# Design review: a minibinder against a bacterial polyketide cyclase

The target is a bacterial polyketide cyclase, with this sequence: MNKIAVAMGMTVLTFLPGFASGQMDASTLTKSPLGAAALEFLDLGLNQKKVDEAIDKYLAPPYTQHNPQVPDGIEGARAALTGLLKQLPGWHYDFKRVLVDGDFVTIHSHVTTGSGDRGMAVVDIFRAENGKFVEHWDVVQPVPESAANENTMF

Its site combines one face of a helix with neighbouring loops and strands. The starting design is a helical minibinder of 63 residues: EKELIERYQKENPDGALLGMFFERLVGYLTEEERDELYDYLRNKDYDAFDERFTELWEKHIAK

On the target, the helix presents residues from A79 to Q87, and the strands supply M120, D138 and V140. Loops add N67, Q69 to P71, L88, W91 and the stretch from T113 to G119. The binder meets this surface mainly through its helices 2 and 4.

Every binding outcome here is computed from the interface of a predicted structure, with nothing measured. Each mutant is made from and compared with the working design, meaning the best variant so far.

## Helices 2 and 4 at the interface

The mutant L18V+F53W ranks worse than the starting design. Binder L18 rests against target Q87, while F53 only grazes target L88. Valine shortens the first side chain and suits a helix less well, and tryptophan enlarges the second. The mutant has no reliable predicted pose, so lost reach and crowding are both only possibilities.

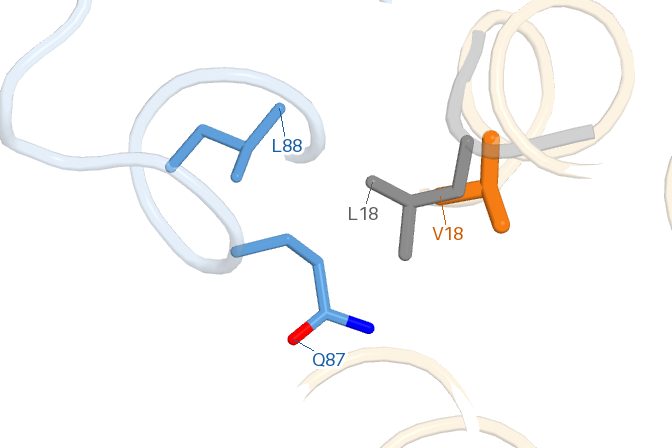
L18V beside target Q87 and L88, with the old side chain gray, the new one orange and target residues blue. The close-ups each come from a single predicted structure, whose polar contacts are dashed; the description keeps to bonds found in a majority of the models.

With R24E+F53Y, predicted affinity is lower. Binder R24 forms a salt bridge with target D117, and glutamate would put like charges together there. That is a plausible cause, since F53Y only adds a hydroxyl to a ring at the margin of the interface. The mutant cannot be placed with confidence, however, and neither substitution is tested alone.

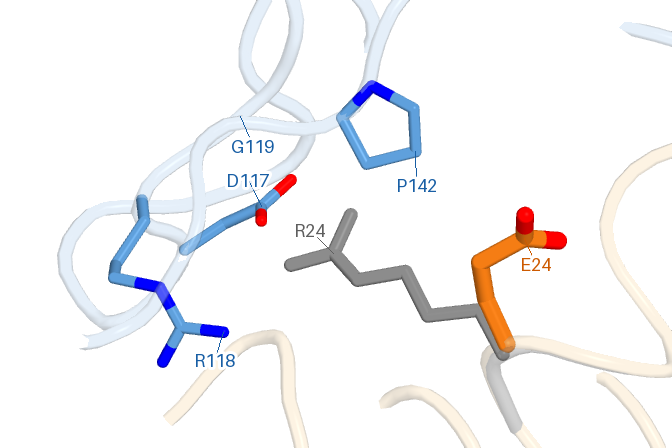
R24E laid onto the earlier design's pose, near target D117, R118 and G119.

The predicted effect of M20H+A62T is negative. Binder M20 lies against target Q69 and V140, and the backbone of A62 hydrogen-bonds to those of target S115 and G116. Histidine is more polar and less pliable than methionine, while branched threonine could disturb the end of helix 4. How the mutant would sit is uncertain.

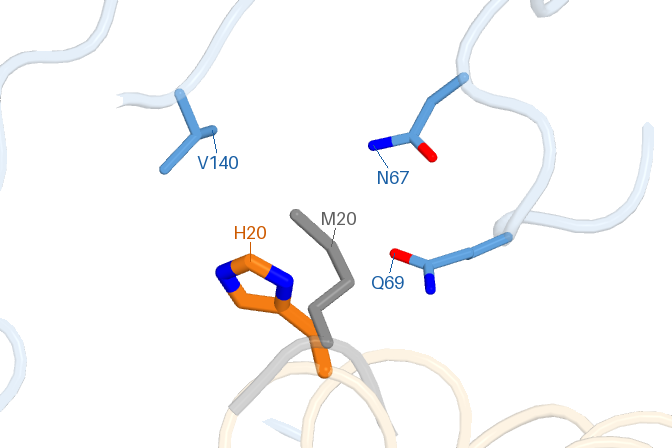
M20H superimposed on the earlier pose, with target N67, Q69 and V140.

The modelled interface deteriorates with L17H+A62L. Binder L17 covers a nonpolar patch made of target V70, A80 and L84, where a polar imidazole may be costly to bury. Leucine at binder position 62 adds bulk where the two backbones meet. No dependable pose emerges to separate these effects, and the starting sequence remains the working design.

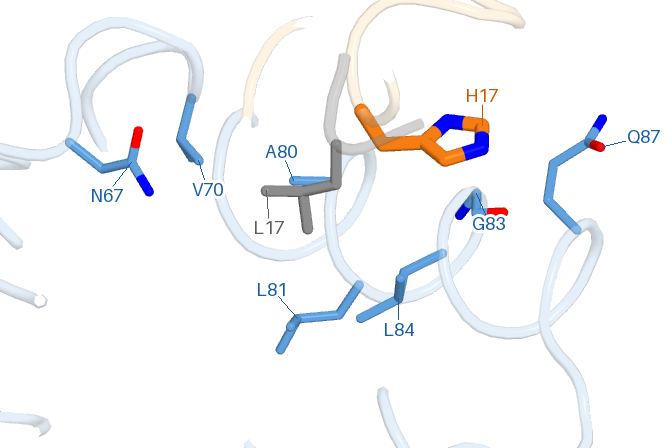
L17H among target residues including V70, A80, L81 and L84.

L17Y+Y46F+T54R ranks better and becomes the working design. Binder Y17 covers the same target residues as leucine did, V70, A80 and L84, perhaps more fully with its broad ring. Binder position 46 makes no stable target contact as either residue. At position 54, threonine's hydrogen bonds and packing with target Q87 give way to an arginine that hydrogen-bonds to the backbone of target K86 and leans on P89. All three substitutions are carried forward, though none can be credited individually.

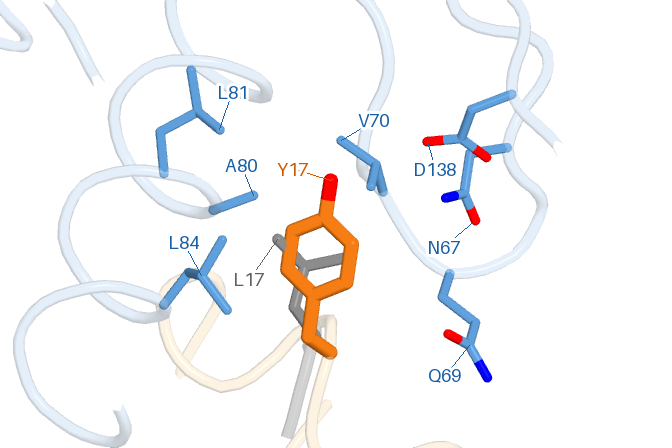
L17Y with surrounding target residues, including V70, A80, L81, L84 and D138.

## The aromatic contacts and the flanking loops

Predicted affinity is much lower for Y8S+M20R+K63R. In the working design, Y8 hydrogen-bonds to target Q87, M20 contacts target Q69 and V140, and K63 just brushes target S115 and G116. Serine is probably too short to keep the hydrogen bond, and arginine at 20 brings a charge toward nonpolar V140. These look more disruptive than the conservative terminal change, but the mutant's placement is unresolved.

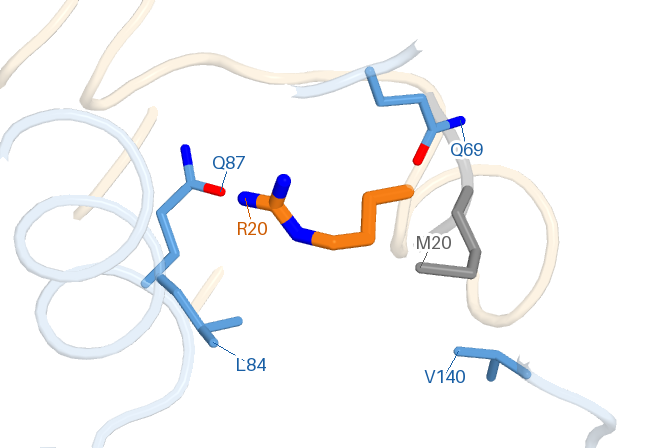
M20R overlaid on the earlier pose, with target Q69, L84, Q87 and V140.

W57L+A62N has a strongly negative predicted effect. Binder W57 lies against target L88 and T113 and also hydrogen-bonds to T113. Leucine keeps the hydrophobic character but has a smaller surface and no side-chain donor. Asparagine at binder position 62 might also unsettle the backbone pairing with target S115 and G116. The prediction offers no trustworthy arrangement in which to check either idea.

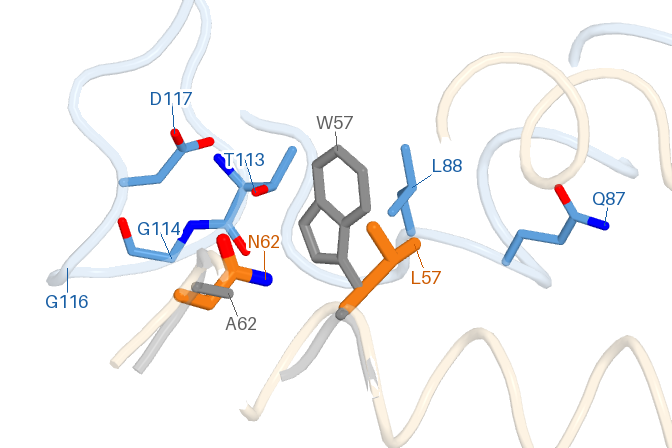
A62N and W57L laid onto the earlier pose, near target L88, T113, G116 and D117.

Y17Q+F53L ranks far worse. Glutamine replaces the ring lying over target V70, A80 and L84 with a flexible polar amide, probably a poor partner for that patch. Binder F53 has only marginal contact with target L88, so any cost of leucine there may lie in the binder's own packing. The new contacts cannot be assigned reliably.

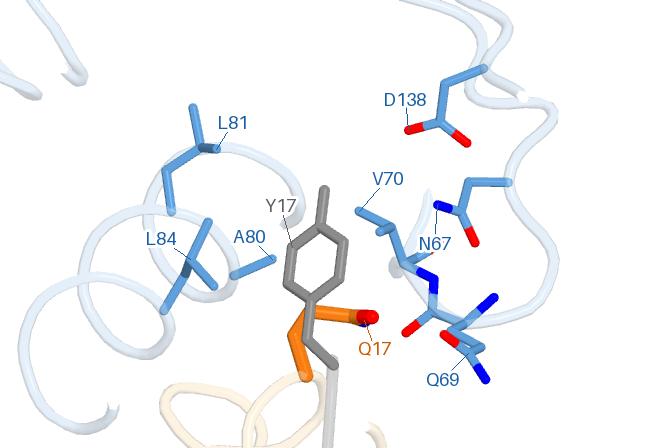
Y17Q on the earlier pose, with target residues including V70, A80, L81 and L84.

Predicted affinity is essentially unchanged by D14W+I61A. Binder D14 only skims the target helix, whereas W14 settles against target G83 and Q87, and A61 keeps isoleucine's contact with target D117. The pose shifts, bringing binder A16 onto target Q69, binder M20 onto target M120 and binder F21 onto target T113. In exchange, binder Y17 leaves target V70, R54 leaves target P89, and R24 loses its salt bridge to target D117. Gains and losses appear to cancel, and neither substitution is kept.

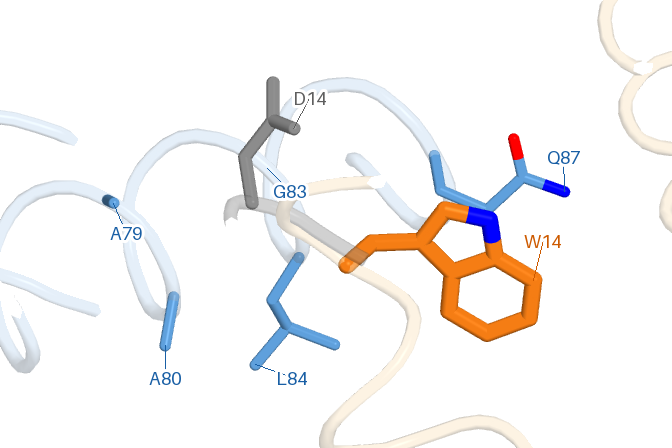
D14W beside target A79, A80, G83, L84 and Q87.

With A16H+W57V, the modelled interface deteriorates sharply. Binder A16 sits at the edge of contact with target Q69, V70, P71 and A80, where histidine may lack room. Valine at 57 cannot reproduce the indole's hydrogen bond to target T113 and is unlikely to span T113 and L88. Without a credible pose, either could account for the drop.

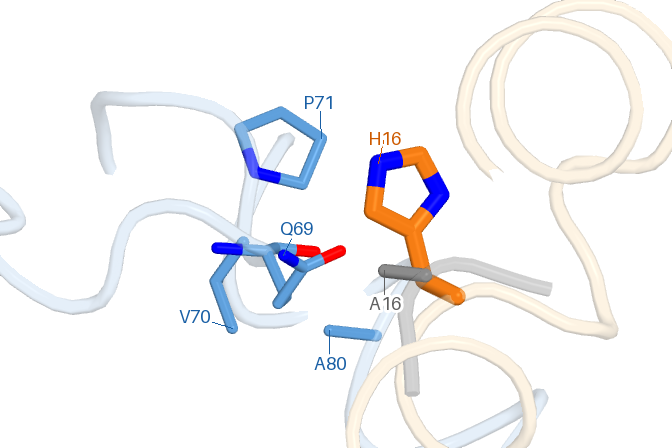
A16H next to target Q69, V70, P71 and A80.

F21W+A62H gives much lower predicted affinity. Binder F21 nestles against target L88, W91 and M120, a hydrophobic cluster that may fit a phenyl ring more readily than a larger indole. Histidine meanwhile puts a bulky group at the backbone contact with target S115 and G116. Both explanations are tentative because the mutant finds no well-defined position.

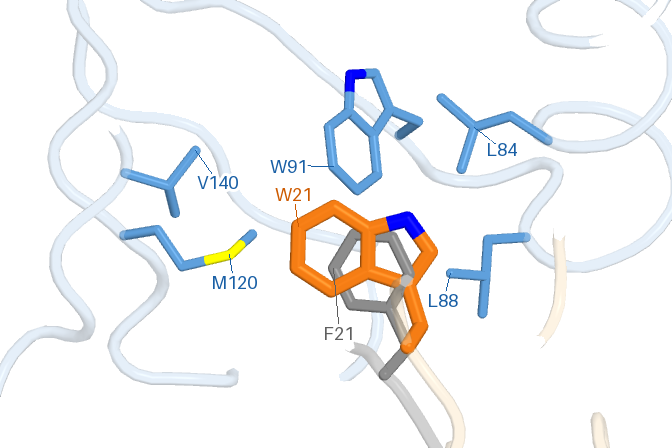
F21W with target L84, L88, W91, M120 and V140.

## The start of helix 2 and the middle of helix 4

The predicted effect of A16S+Y17I+L18N is strongly negative. These consecutive binder residues face the target from Q69 and V70 across to L84 and Q87. Serine and asparagine make the stretch more polar, isoleucine removes its ring, and the combination may weaken the first turn of helix 2. No convincing complex is predicted, so the loss cannot be traced to one position.

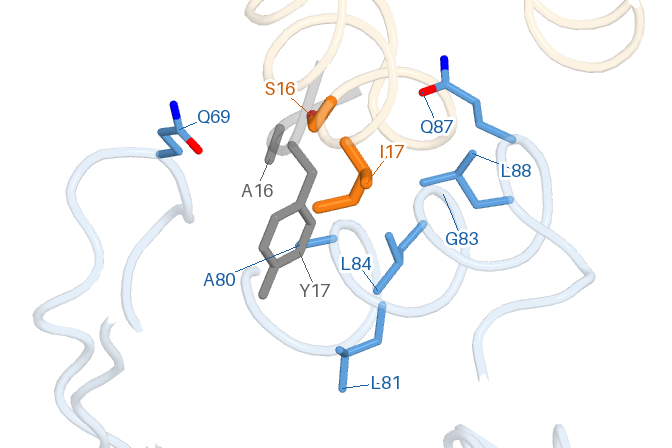
Y17I and A16S superimposed on the earlier pose, near target Q69, A80, L81 and L84.

D14E+A16S+F21I ranks worse than the working design. Binder D14 and A16 make only glancing contacts, whereas F21 engages target L88, W91 and M120. Isoleucine is hydrophobic but lacks the flat face and reach of phenylalanine, which makes it a reasonable suspect. The mutant's pose is uncertain, and the accompanying substitutions may contribute.

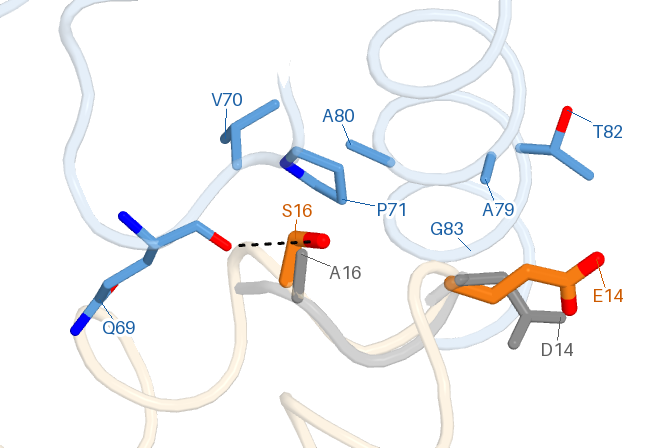
D14E and A16S with target residues including Q69, P71, A79 and A80.

For F53S+R54V+W57Y, predicted affinity is far lower. Serine strips a large ring from helix 4, and valine cannot make arginine's side-chain hydrogen bond to the backbone of target K86. Tyrosine keeps binder position 57 aromatic, but its shape and donor position may not suit target L88 and T113. The model does not settle on a reliable placement for this remodelled helix.

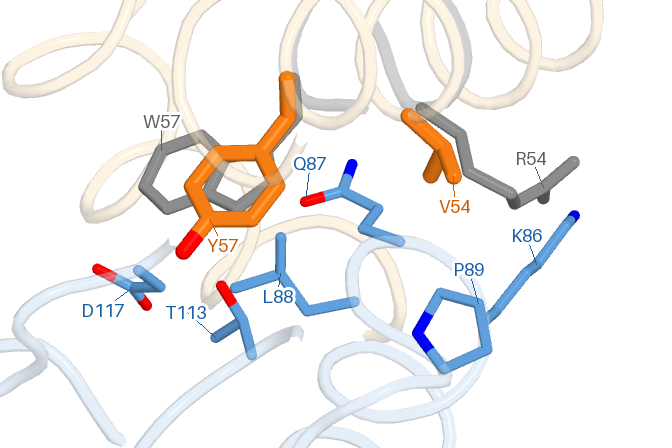
W57Y and R54V laid onto the earlier pose, with target K86, L88, P89 and T113.

The modelled interface deteriorates greatly with D14M+F49I. Binder D14 scarcely meets the target helix, F49 has no persistent target contact, and the mutant has no dependable pose, so contacts do not explain the result. One possibility is that these substitutions disturb the binder's own fold.

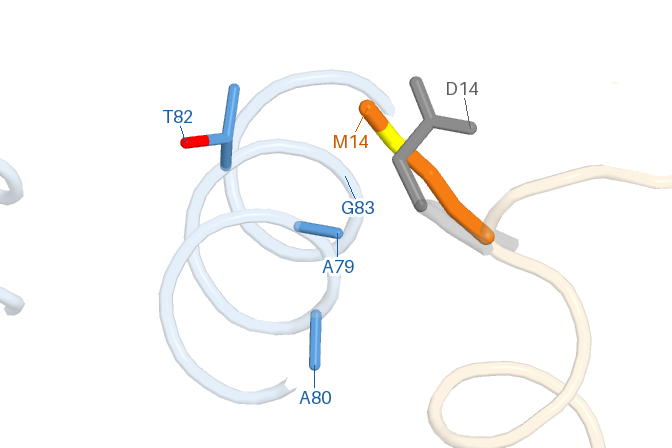
D14M beside target A79, A80, T82 and G83.

Y17W+F53N+R54Y ranks much worse. Tryptophan may be too large for the place binder Y17 occupies on target V70, A80 and L84. Asparagine removes hydrophobic bulk at binder position 53, and a rigid ring replaces the arginine that reaches target K86 and P89. With the bound arrangement in doubt, their shares of the loss are unknown.

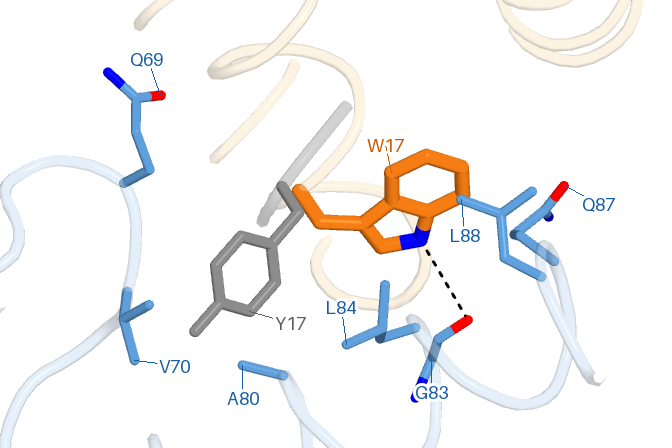
Y17W among target residues including V70, A80, G83 and L84.

## Along the target helix from A79 to Q87

Predicted affinity is much higher with L18M+R54T, and this mutant becomes the working design. Where binder L18 meets only target Q87, M18 lies across L84, Q87 and L88, plausibly because its longer, unbranched side chain can follow the surface. Position 54 returns to threonine, giving up target K86 and P89 for hydrogen bonds to both the backbone and side chain of Q87. Binder D50 also gains a backbone hydrogen bond with target Q87. Both substitutions act around the same target residue, and their contributions cannot be separated.

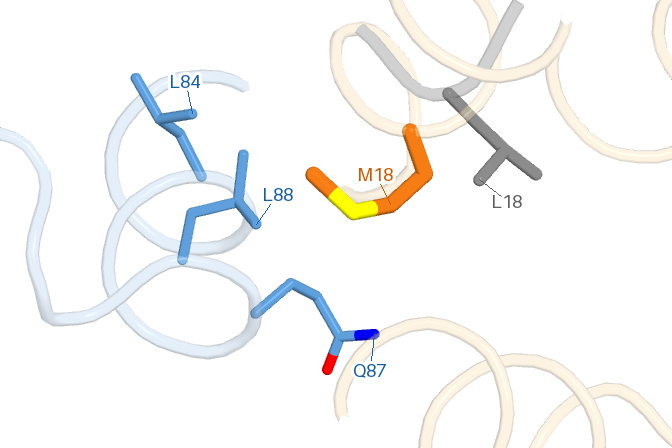
L18M with target L84, Q87 and L88.

D14N+G19S has a negative predicted effect. Binder N14 gains a hydrogen bond to the backbone of target A79, which aspartate only grazes, while position 19 stays at the fringe of target Q69. Elsewhere, binder A16 gains contact with target A80, but Q9 trades its hydrogen bond to target Q69 for simple packing, and D50 loses its backbone hydrogen bond with target Q87. Those losses may outweigh the local gain, and the pair is not kept.

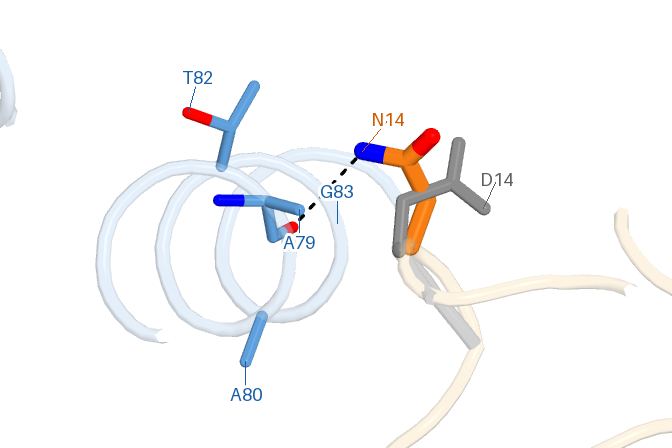
D14N near target A79, A80, T82 and G83.

The modelled interface improves with D14E+F53Y, and both substitutions are kept. Glutamate preserves the charge at binder position 14, and its extra methylene appears to let it rest on target A79. The ring at 53 remains peripheral, brushing target Q87 instead of L88, and binder A16 gains contact with target A80. Each substitution also occurs in an earlier mutant that ranks worse, which suggests that their companions there, R24E and A16S+F21I, carry the cost, although the background differs too.

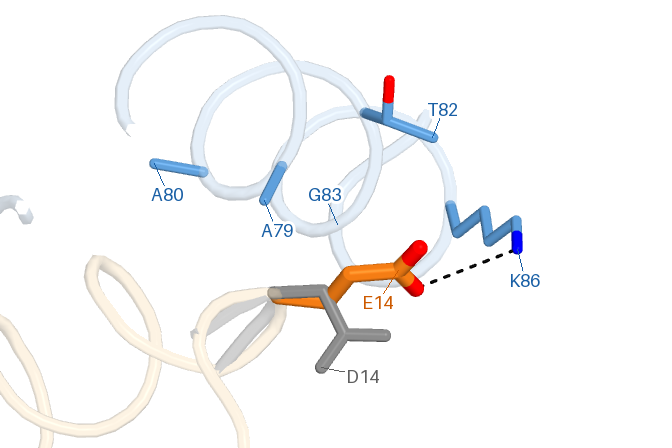
D14E beside target A79, A80, T82, G83 and K86.

## The whole interface

The best design overall carries D14E+L17Y+L18M+Y46F+F53Y, ranks far better than the start and has a confidently predicted interface. Its sequence is: EKELIERYQKENPEGAYMGMFFERLVGYLTEEERDELYDYLRNKDFDAFDERYTELWEKHIAK

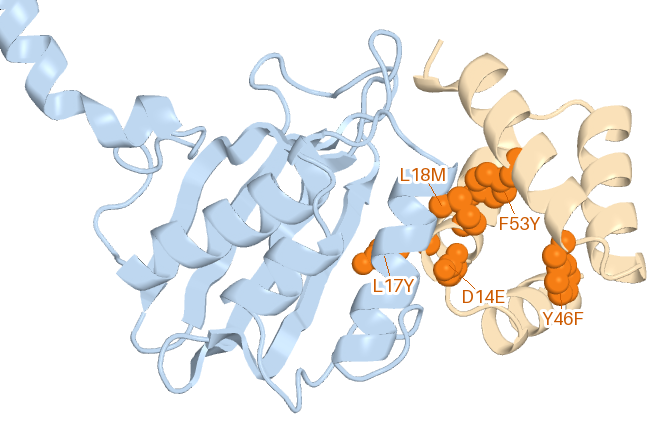
The final complex, with the target pale blue, the binder pale orange and side chains that differ from the start as orange spheres.

The predictions favor a continuous hydrophobic face on binder helix 2. Tyrosine at 17 covers target V70, A80, L81 and L84, and flexible methionine at 18 reaches target L84, Q87 and L88. Methionine at 20 meets target Q69 and V140, while phenylalanine at 21 fits against target W91 and M120. At the start of that helix, glutamate at 14 and a small alanine at 16 rest on target A79 and A80, respectively.

Around this face, the favored design keeps specific polar partners: binder Q9 for target Q69, a positive R24 for target D117, and D50 and T54 for target Q87. Tryptophan at 57 combines packing on target L88 and T113 with a hydrogen bond to T113. Binder I61 and A62 pair their backbones with target D117 and G116, and every mutant with a larger residue at 62 ranks worse.

Because all substitutions come in groups, the cautions are inferences. The predictions argue against a negative charge at binder position 24, polar replacements at 18 or 20, histidine, glutamine, isoleucine or tryptophan at 17, and any of the tested replacements for F21 or W57. They also favor keeping phenylalanine at 49 and phenylalanine or tyrosine at 53, even though those rings have little or no contact with the target.